# Fitting a nanobody to a molybdopterin synthase small subunit

How do you grip a surface that is partly oily and partly charged? At this site, aromatic and aliphatic side chains lie among acids, bases and exposed backbone. A binder must cover the nonpolar patches while giving any polar group it buries a partner in place of water.

Our target is the molybdopterin synthase small subunit from an unclassified Candidatus Bathyarchaeota. All the structures and binding effects here come from prediction, with no laboratory measurement behind them.

The target sequence: MFDLRVKVKAYATIRDAIGASVEVRLHEGASVKDLLNELTRSHGKSSSERVLDQSGGLLPYVKLLVNGRDIDLLNRLETKLKDGDEVALFPPVGGG

Our starting nanobody: EVQLVESGGGLVQAGGSLRLSCVASGIDSSSIIMAWYRQPPGNERDWVATIWGPVAFHADSVKGRFTVSRDNAKNTLYLQMNSLEPEDTATYYCWDTNHEIWGQGTLVTVSS

Co-folded model of the target and the binder:
């Protein structure tokens, strides 16, 4: 019955969409997937389109880190979160 | 092709310091997310630090002792390790998050 409090930090163009820092409350046992669903619900469709594709997965080349750890090296969207975790969202690598 | 080459490992006494380097080639690493991981003998690879531009993250076990940084002119990632402890003994790997490439590793041994 404990709520998890996760701080989401967004950078560059994602910061413009959802703000630089947002605290999200999730149910105990929540995953990154649950966090992304909650961000969509609380910030609406236009903001979520900067981060998520239509199926609820991360847009190509958007990177998500949990406490600095790339979820691609963890369980991706199934990665479990803990109270006080910091999630960082980075836009696609631009330029060339 | 993209390559990452770590260096700077060696044998050091507890309480000592080392600076590891990871030279990237085939990419401009200044705009990508780079990280250090370490694998203690007989254990799984464990996260140490991550950097993107001026933003850095460090594992709790190394906060205050290790500092990740980069020199964009040299396309090089650094890990400054201070106050080393025997439990810091591991092979240290450089990781390119965007291209999903590992370096070959550099061994750090901390003697008590």
């Amino acid at each position: 019955m404990f709520d998890l409090r996760v701080k989401v930090k967004a950078y560059a163009t994602i910061r413009d969409a959802i703000g630089a820092s947002v605290e999200v409350r999730l149910h105990e046992g929540a995953s990154v997937k649950d966090l992304l669903n909650e961000l969509t619900r609380s910030h609406g469709k236009s903001s979520s389109e900067r981060v998520l594709d239509q199926s609820g997965g991360l847009l190509p080349y958007v990177k998500l880190l949990v406490n600095g750890r790339d979820i691609d090296l963890l369980n991706r969207l199934e990665t479990k979160l803990k109270d006080g975790d910091e999630v960082a969202l980075f836009p696609p690598v631009g330029g060339g | 092709e993209v390559q990452l080459v770590e260096s700077g490992g060696g044998l050091v006494q507890a309480g000592g310091s080392l600076r590891l380097s990871c030279v990237a080639s085939g990419i401009d690493s200044s705009s990508i997310i780079m990280a250090w991981y370490r694998q203690p003998p007989g254990n799984e690879r464990d996260w140490v630090a991550t950097i993107w531009g001026p933003v850095a993250f460090h594992a709790d076990s190394v906060k205050g002792r290790f500092t990740v940084s980069r020199d964009n002119a040299k396309n090089t990632l650094y890990l400054q390790m201070n106050s080393l402890e025997p439990e810091d003994t591991a092979t240290y790997y450089c990781w390119d998050t965007n291209h999903e490439i590992w370096g070959q590793g550099t061994l750090v041994t901390v003697s008590s």

We number residues sequentially along each chain, without an antibody numbering scheme. Each trial makes an edit to the running best and is compared with it.

## T50D

We begin in the binder's CDR2, where T50D scores far below the starting design. Thr50 hydrogen-bonds to the backbone of target Gly68, whereas the aspartate variant finds no reliable pose. Plausibly, a charge is too costly to bury against that backbone.

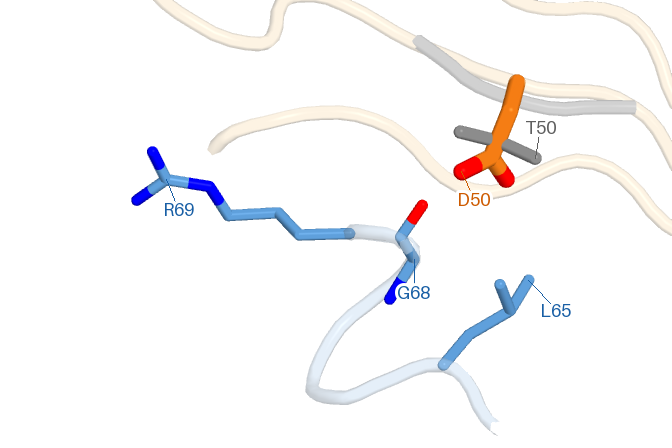
T50D laid onto the earlier pose near Leu65, Gly68 and Arg69, with the old side chain gray, the new one orange and target residues blue. The close-ups each come from a single predicted structure, whose polar contacts are dashed; a bond that most other predictions lack is treated as absent in the text.

## V55M

V55M, also in CDR2, is predicted to be damaging. Valine rests against target Tyr11, and with methionine the model cannot settle on a binding arrangement. Both are nonpolar, so the compact, branched shape may be what counts.

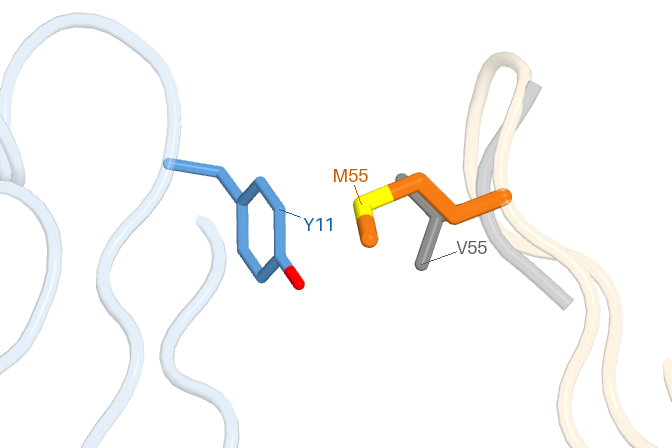
V55M superimposed on the earlier pose, beside target Tyr11.

## F57I

Two residues along, F57I scores far below the running best. The phenylalanine lies against target Gly68 and Ala88, and isoleucine leaves the complex uncertain. Such small residues may offer a shallow surface that a flat ring covers better than a branched chain.

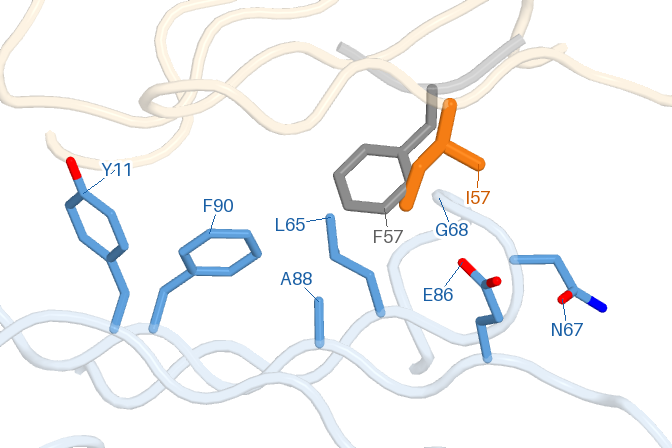
F57I with target Tyr11, Leu65, Gly68, Glu86, Ala88 and Phe90.

## W95S

In CDR3, W95S is predicted to be severely damaging. Trp95 contacts target Leu73, as do the binder's framework residues Tyr37 and Trp102. Serine yields no dependable pose, probably because it removes much of the nonpolar cover around that leucine.

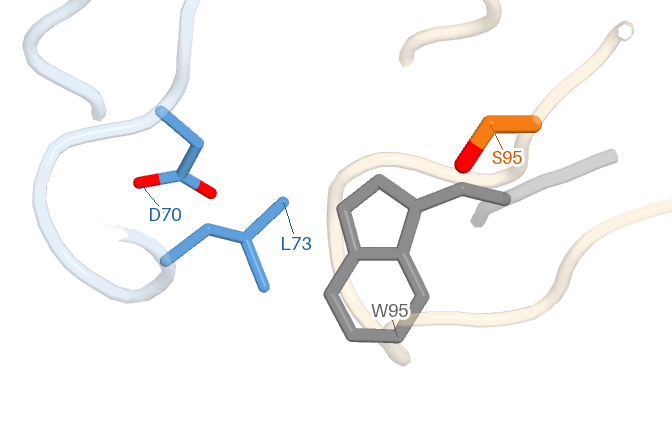
W95S near target Asp70 and Leu73.

## N98D

The CDR3 edit N98D falls far below the running best. Asn98 touches target Val93, and the aspartate variant cannot be placed with confidence. Since the shape hardly changes, we suspect the new charge, which a valine cannot compensate.

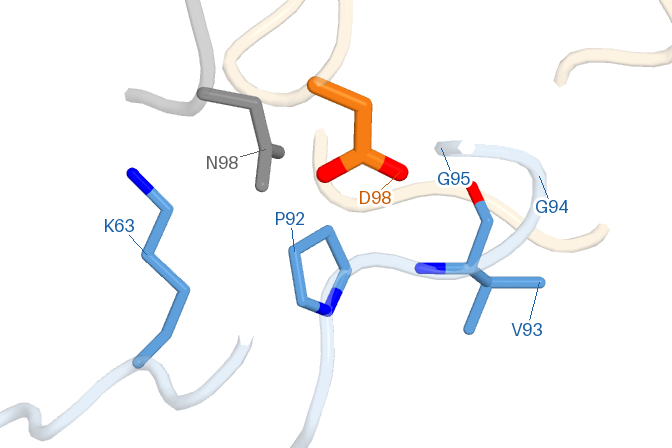
N98D beside target Lys63 and the stretch from Pro92 to Gly95.

## F57Y

Back in CDR2, F57Y is predicted to be advantageous, and it becomes the running best. Phenylalanine touched target Gly68 and Ala88; tyrosine keeps Gly68, trades Ala88 for Asn67 and hydrogen-bonds to Glu86. The likely benefit is that it preserves the ring while offering a hydroxyl to a nearby acid.

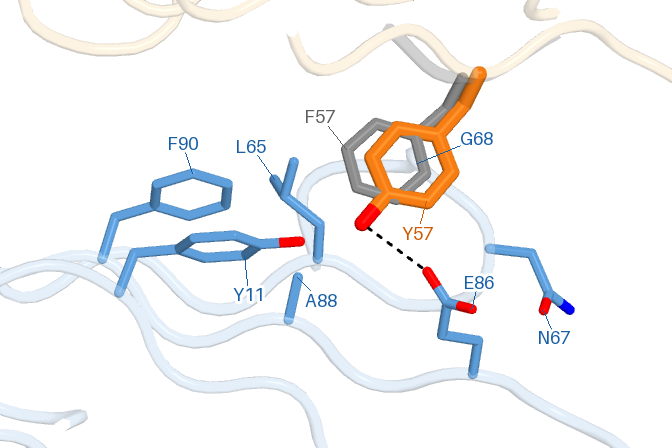
F57Y amid target residues including Asn67, Gly68, Glu86 and Ala88.

## I33L

In CDR1, I33L is predicted to be tolerated, scoring level with the running best. Isoleucine sits against target Lys63 and Phe90, and leucine adds Leu65 to these. The extra contact brings no evident gain, so Ile33 stays.

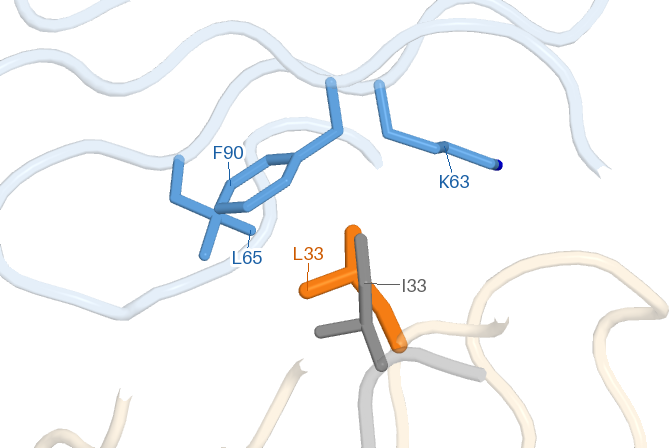
I33L against target Lys63, Leu65 and Phe90.

## T97E

T97E, in CDR3, scores far below the running best. Thr97 makes a backbone hydrogen bond to target Lys63 and nestles against that lysine and Asp70. Glutamate gives no trustworthy complex, perhaps because it is too long or is repelled by Asp70.

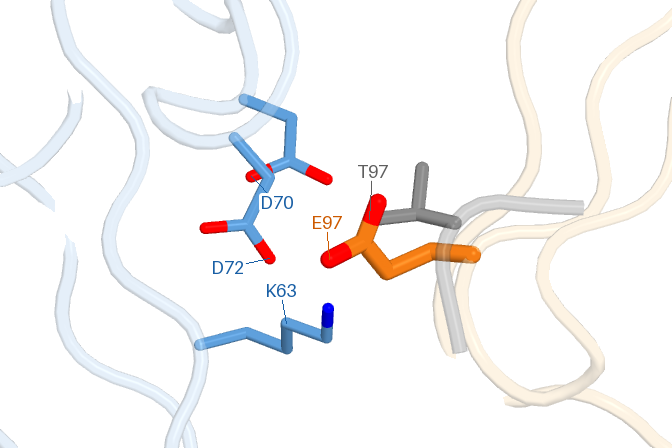
T97E overlaid on the earlier pose, with target Lys63, Asp70 and Asp72.

## T97R

With the opposite charge, T97R is also predicted to be severely damaging. Arginine could in principle pair with target Asp70, yet the threonine's fit against Lys63 and Asp70 gives way to an uncertain pose. When both charges fare badly, size becomes the simpler explanation.

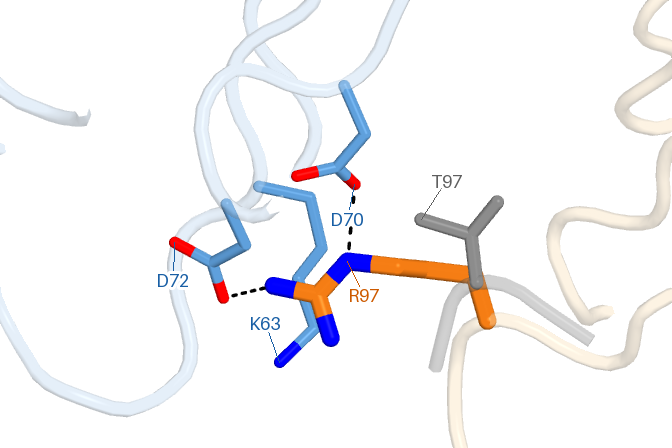
T97R near target Lys63, Asp70 and Asp72.

## E100L

Further along CDR3, E100L scores about the same as the running best. Glu100 forms a salt bridge with target Lys63 but also lies near the like-charged Asp72, while leucine only grazes both. Losing an attraction and a repulsion together may roughly cancel out. We keep Glu100.

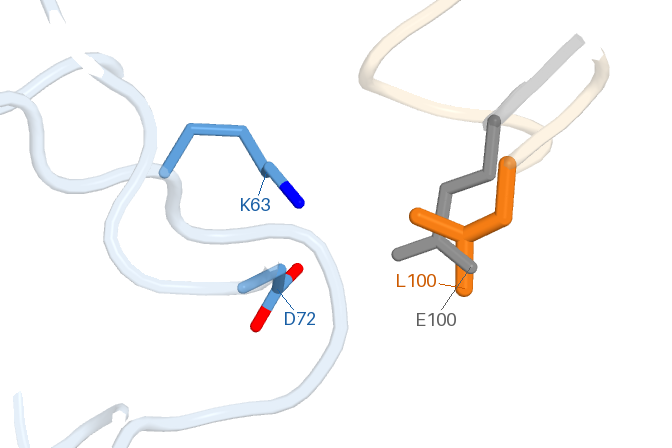
E100L with target Lys63 and Asp72.

## N98Q

N98Q is predicted to be tolerated, with no real change, and is not carried forward. Like asparagine, glutamine touches target Val93. A longer neutral amide is thus acceptable, which supports charge as the trouble with aspartate.

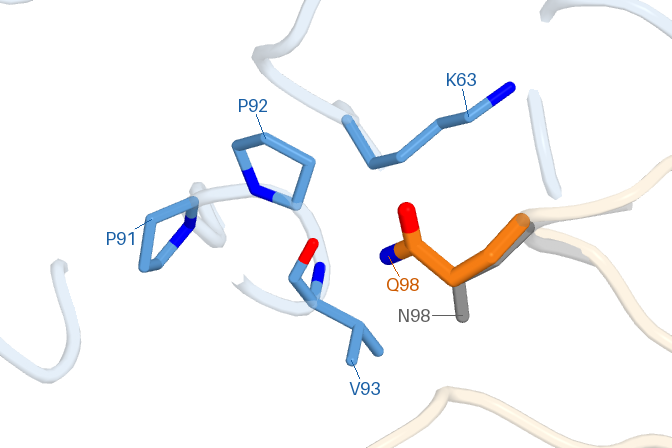
N98Q near target Lys63, Pro91, Pro92 and Val93.

## I33A

Returning to CDR1, we find that I33A scores far below the running best. Isoleucine reaches target Lys63 and Phe90, but with alanine no convincing pose emerges. Given that leucine was tolerated, nonpolar bulk seems to matter more than exact branching.

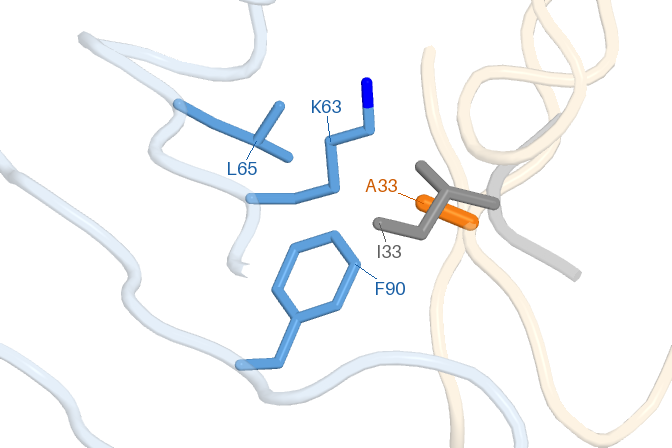
I33A facing target Lys63, Leu65 and Phe90.

## T50Q

The CDR2 edit T50Q is predicted to be highly damaging. In the running best, Thr50 both touches target Gly68 and hydrogen-bonds to its backbone; with glutamine, the placement becomes unreliable. Glutamine is neutral, so charge alone cannot explain both results at this position. Threonine's short reach and hydroxyl probably suit this close approach.

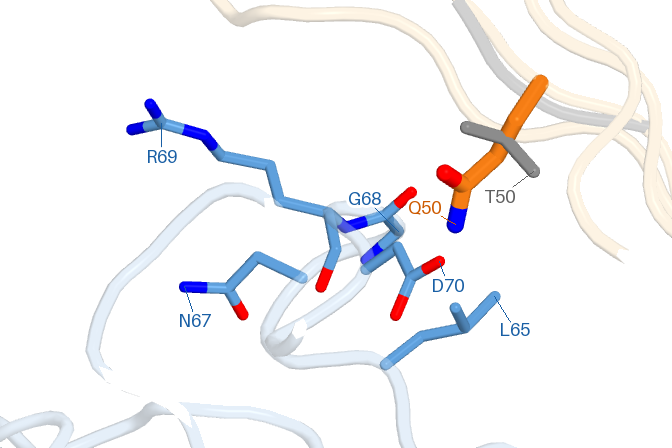
T50Q laid onto the earlier pose, by target Leu65 and Asn67 through Asp70.

## T97W

T97W lands far below the running best. Where threonine tucks against target Lys63 and Asp70, tryptophan leaves the model without a credible arrangement. An acid, a base and an aromatic have now fared alike, and all are larger than threonine, which points to limited room.

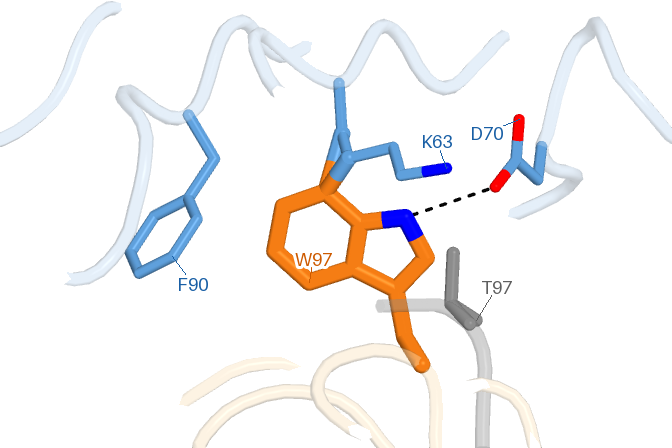
T97W among target Lys63, Asp70 and Phe90.

## E100R

E100R scores above the running best and takes its place. Glutamate paired with target Lys63 and sat near Asp72; arginine instead leans on Asp72 and forms a salt bridge with it. It also comes close to the positive charges of target Lys63 and Arg76. We infer that the new pairing and packing outweigh those repulsions, since removing the acid with leucine brought no gain.

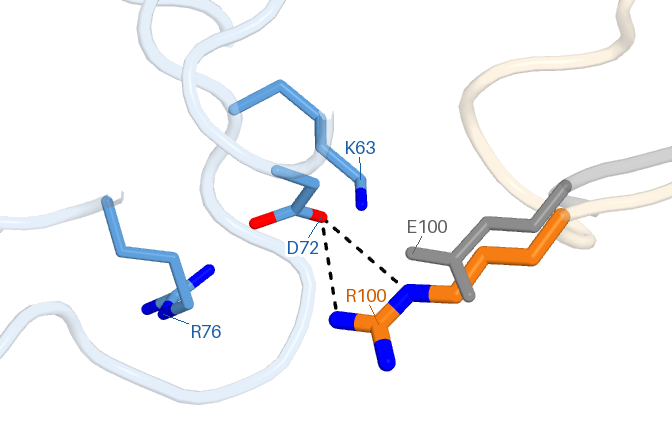
E100R with target Lys63, Asp72 and Arg76.

## I33L with Arg100 present

On this updated design, I33L is again predicted to be tolerated, with no clear difference. Leucine adds target Leu65 to the Lys63 and Phe90 contacts, while binder Tyr57 gains Leu65 and loses Asn67. This reshuffling offers no apparent advantage, and we retain Ile33.

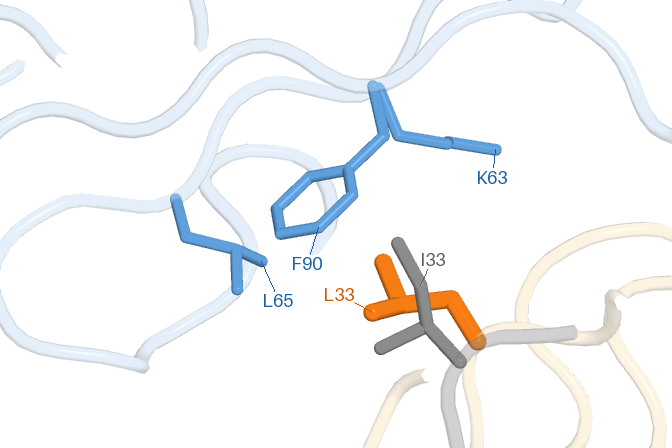
I33L beside target Lys63, Leu65 and Phe90.

## T97S

In CDR3, T97S is predicted to be advantageous and becomes the running best. Serine keeps the backbone hydrogen bond to target Lys63, and a hydrogen bond to Asp70 replaces threonine's packing contacts. Elsewhere, binder Trp95 gains a hydrogen bond to Asp70, and Ile33 and Tyr57 both reach target Leu65. Dropping a methyl group may let the surfaces settle together, consistent with the poor showing of larger residues here.

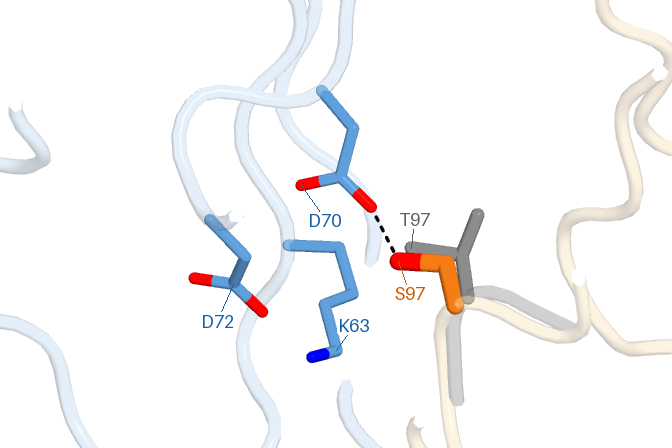
T97S with target Lys63, Asp70 and Asp72.

## F57Y+T97S+E100R

The overall best design carries F57Y+T97S+E100R. It scores far above the starting nanobody, although its predicted interface is only moderately confident.

Its sequence: EVQLVESGGGLVQAGGSLRLSCVASGIDSSSIIMAWYRQPPGNERDWVATIWGPVAYHADSVKGRFTVSRDNAKNTLYLQMNSLEPEDTATYYCWDSNHRIWGQGTLVTVSS

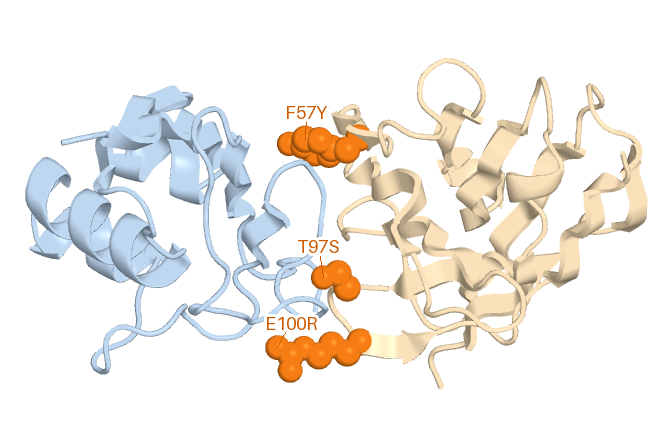
The whole final complex, with the target pale blue, the binder pale orange and the side chains that differ from the start as orange spheres.

So what does this target want from a binder? Over its nonpolar patches, the predictions favor well-fitted cover: isoleucine or leucine at binder position 33 against target Lys63, Leu65 and Phe90, compact Val55 against target Tyr11, and Trp95 against target Leu73. Binder Ile32, Tyr37, Trp47, Trp52 and Trp102 also line the interface, but no trial tests them.

Around the target's polar groups, the predictions favor precisely placed partners. Binder Thr50 meets the Gly68 backbone, Tyr57 supplies a ring and a hydroxyl for Glu86, small Ser97 bonds to Lys63 and Asp70, and Arg100 pairs with Asp72. Beside target Val93, either neutral amide suits binder position 98.

The changes to avoid, by these predictions, are stripping bulk from binder positions 33 or 95, replacing the ring at 57 with isoleucine, lengthening Val55 to methionine, putting aspartate at 50 or 98, and placing larger side chains at 50 or 97.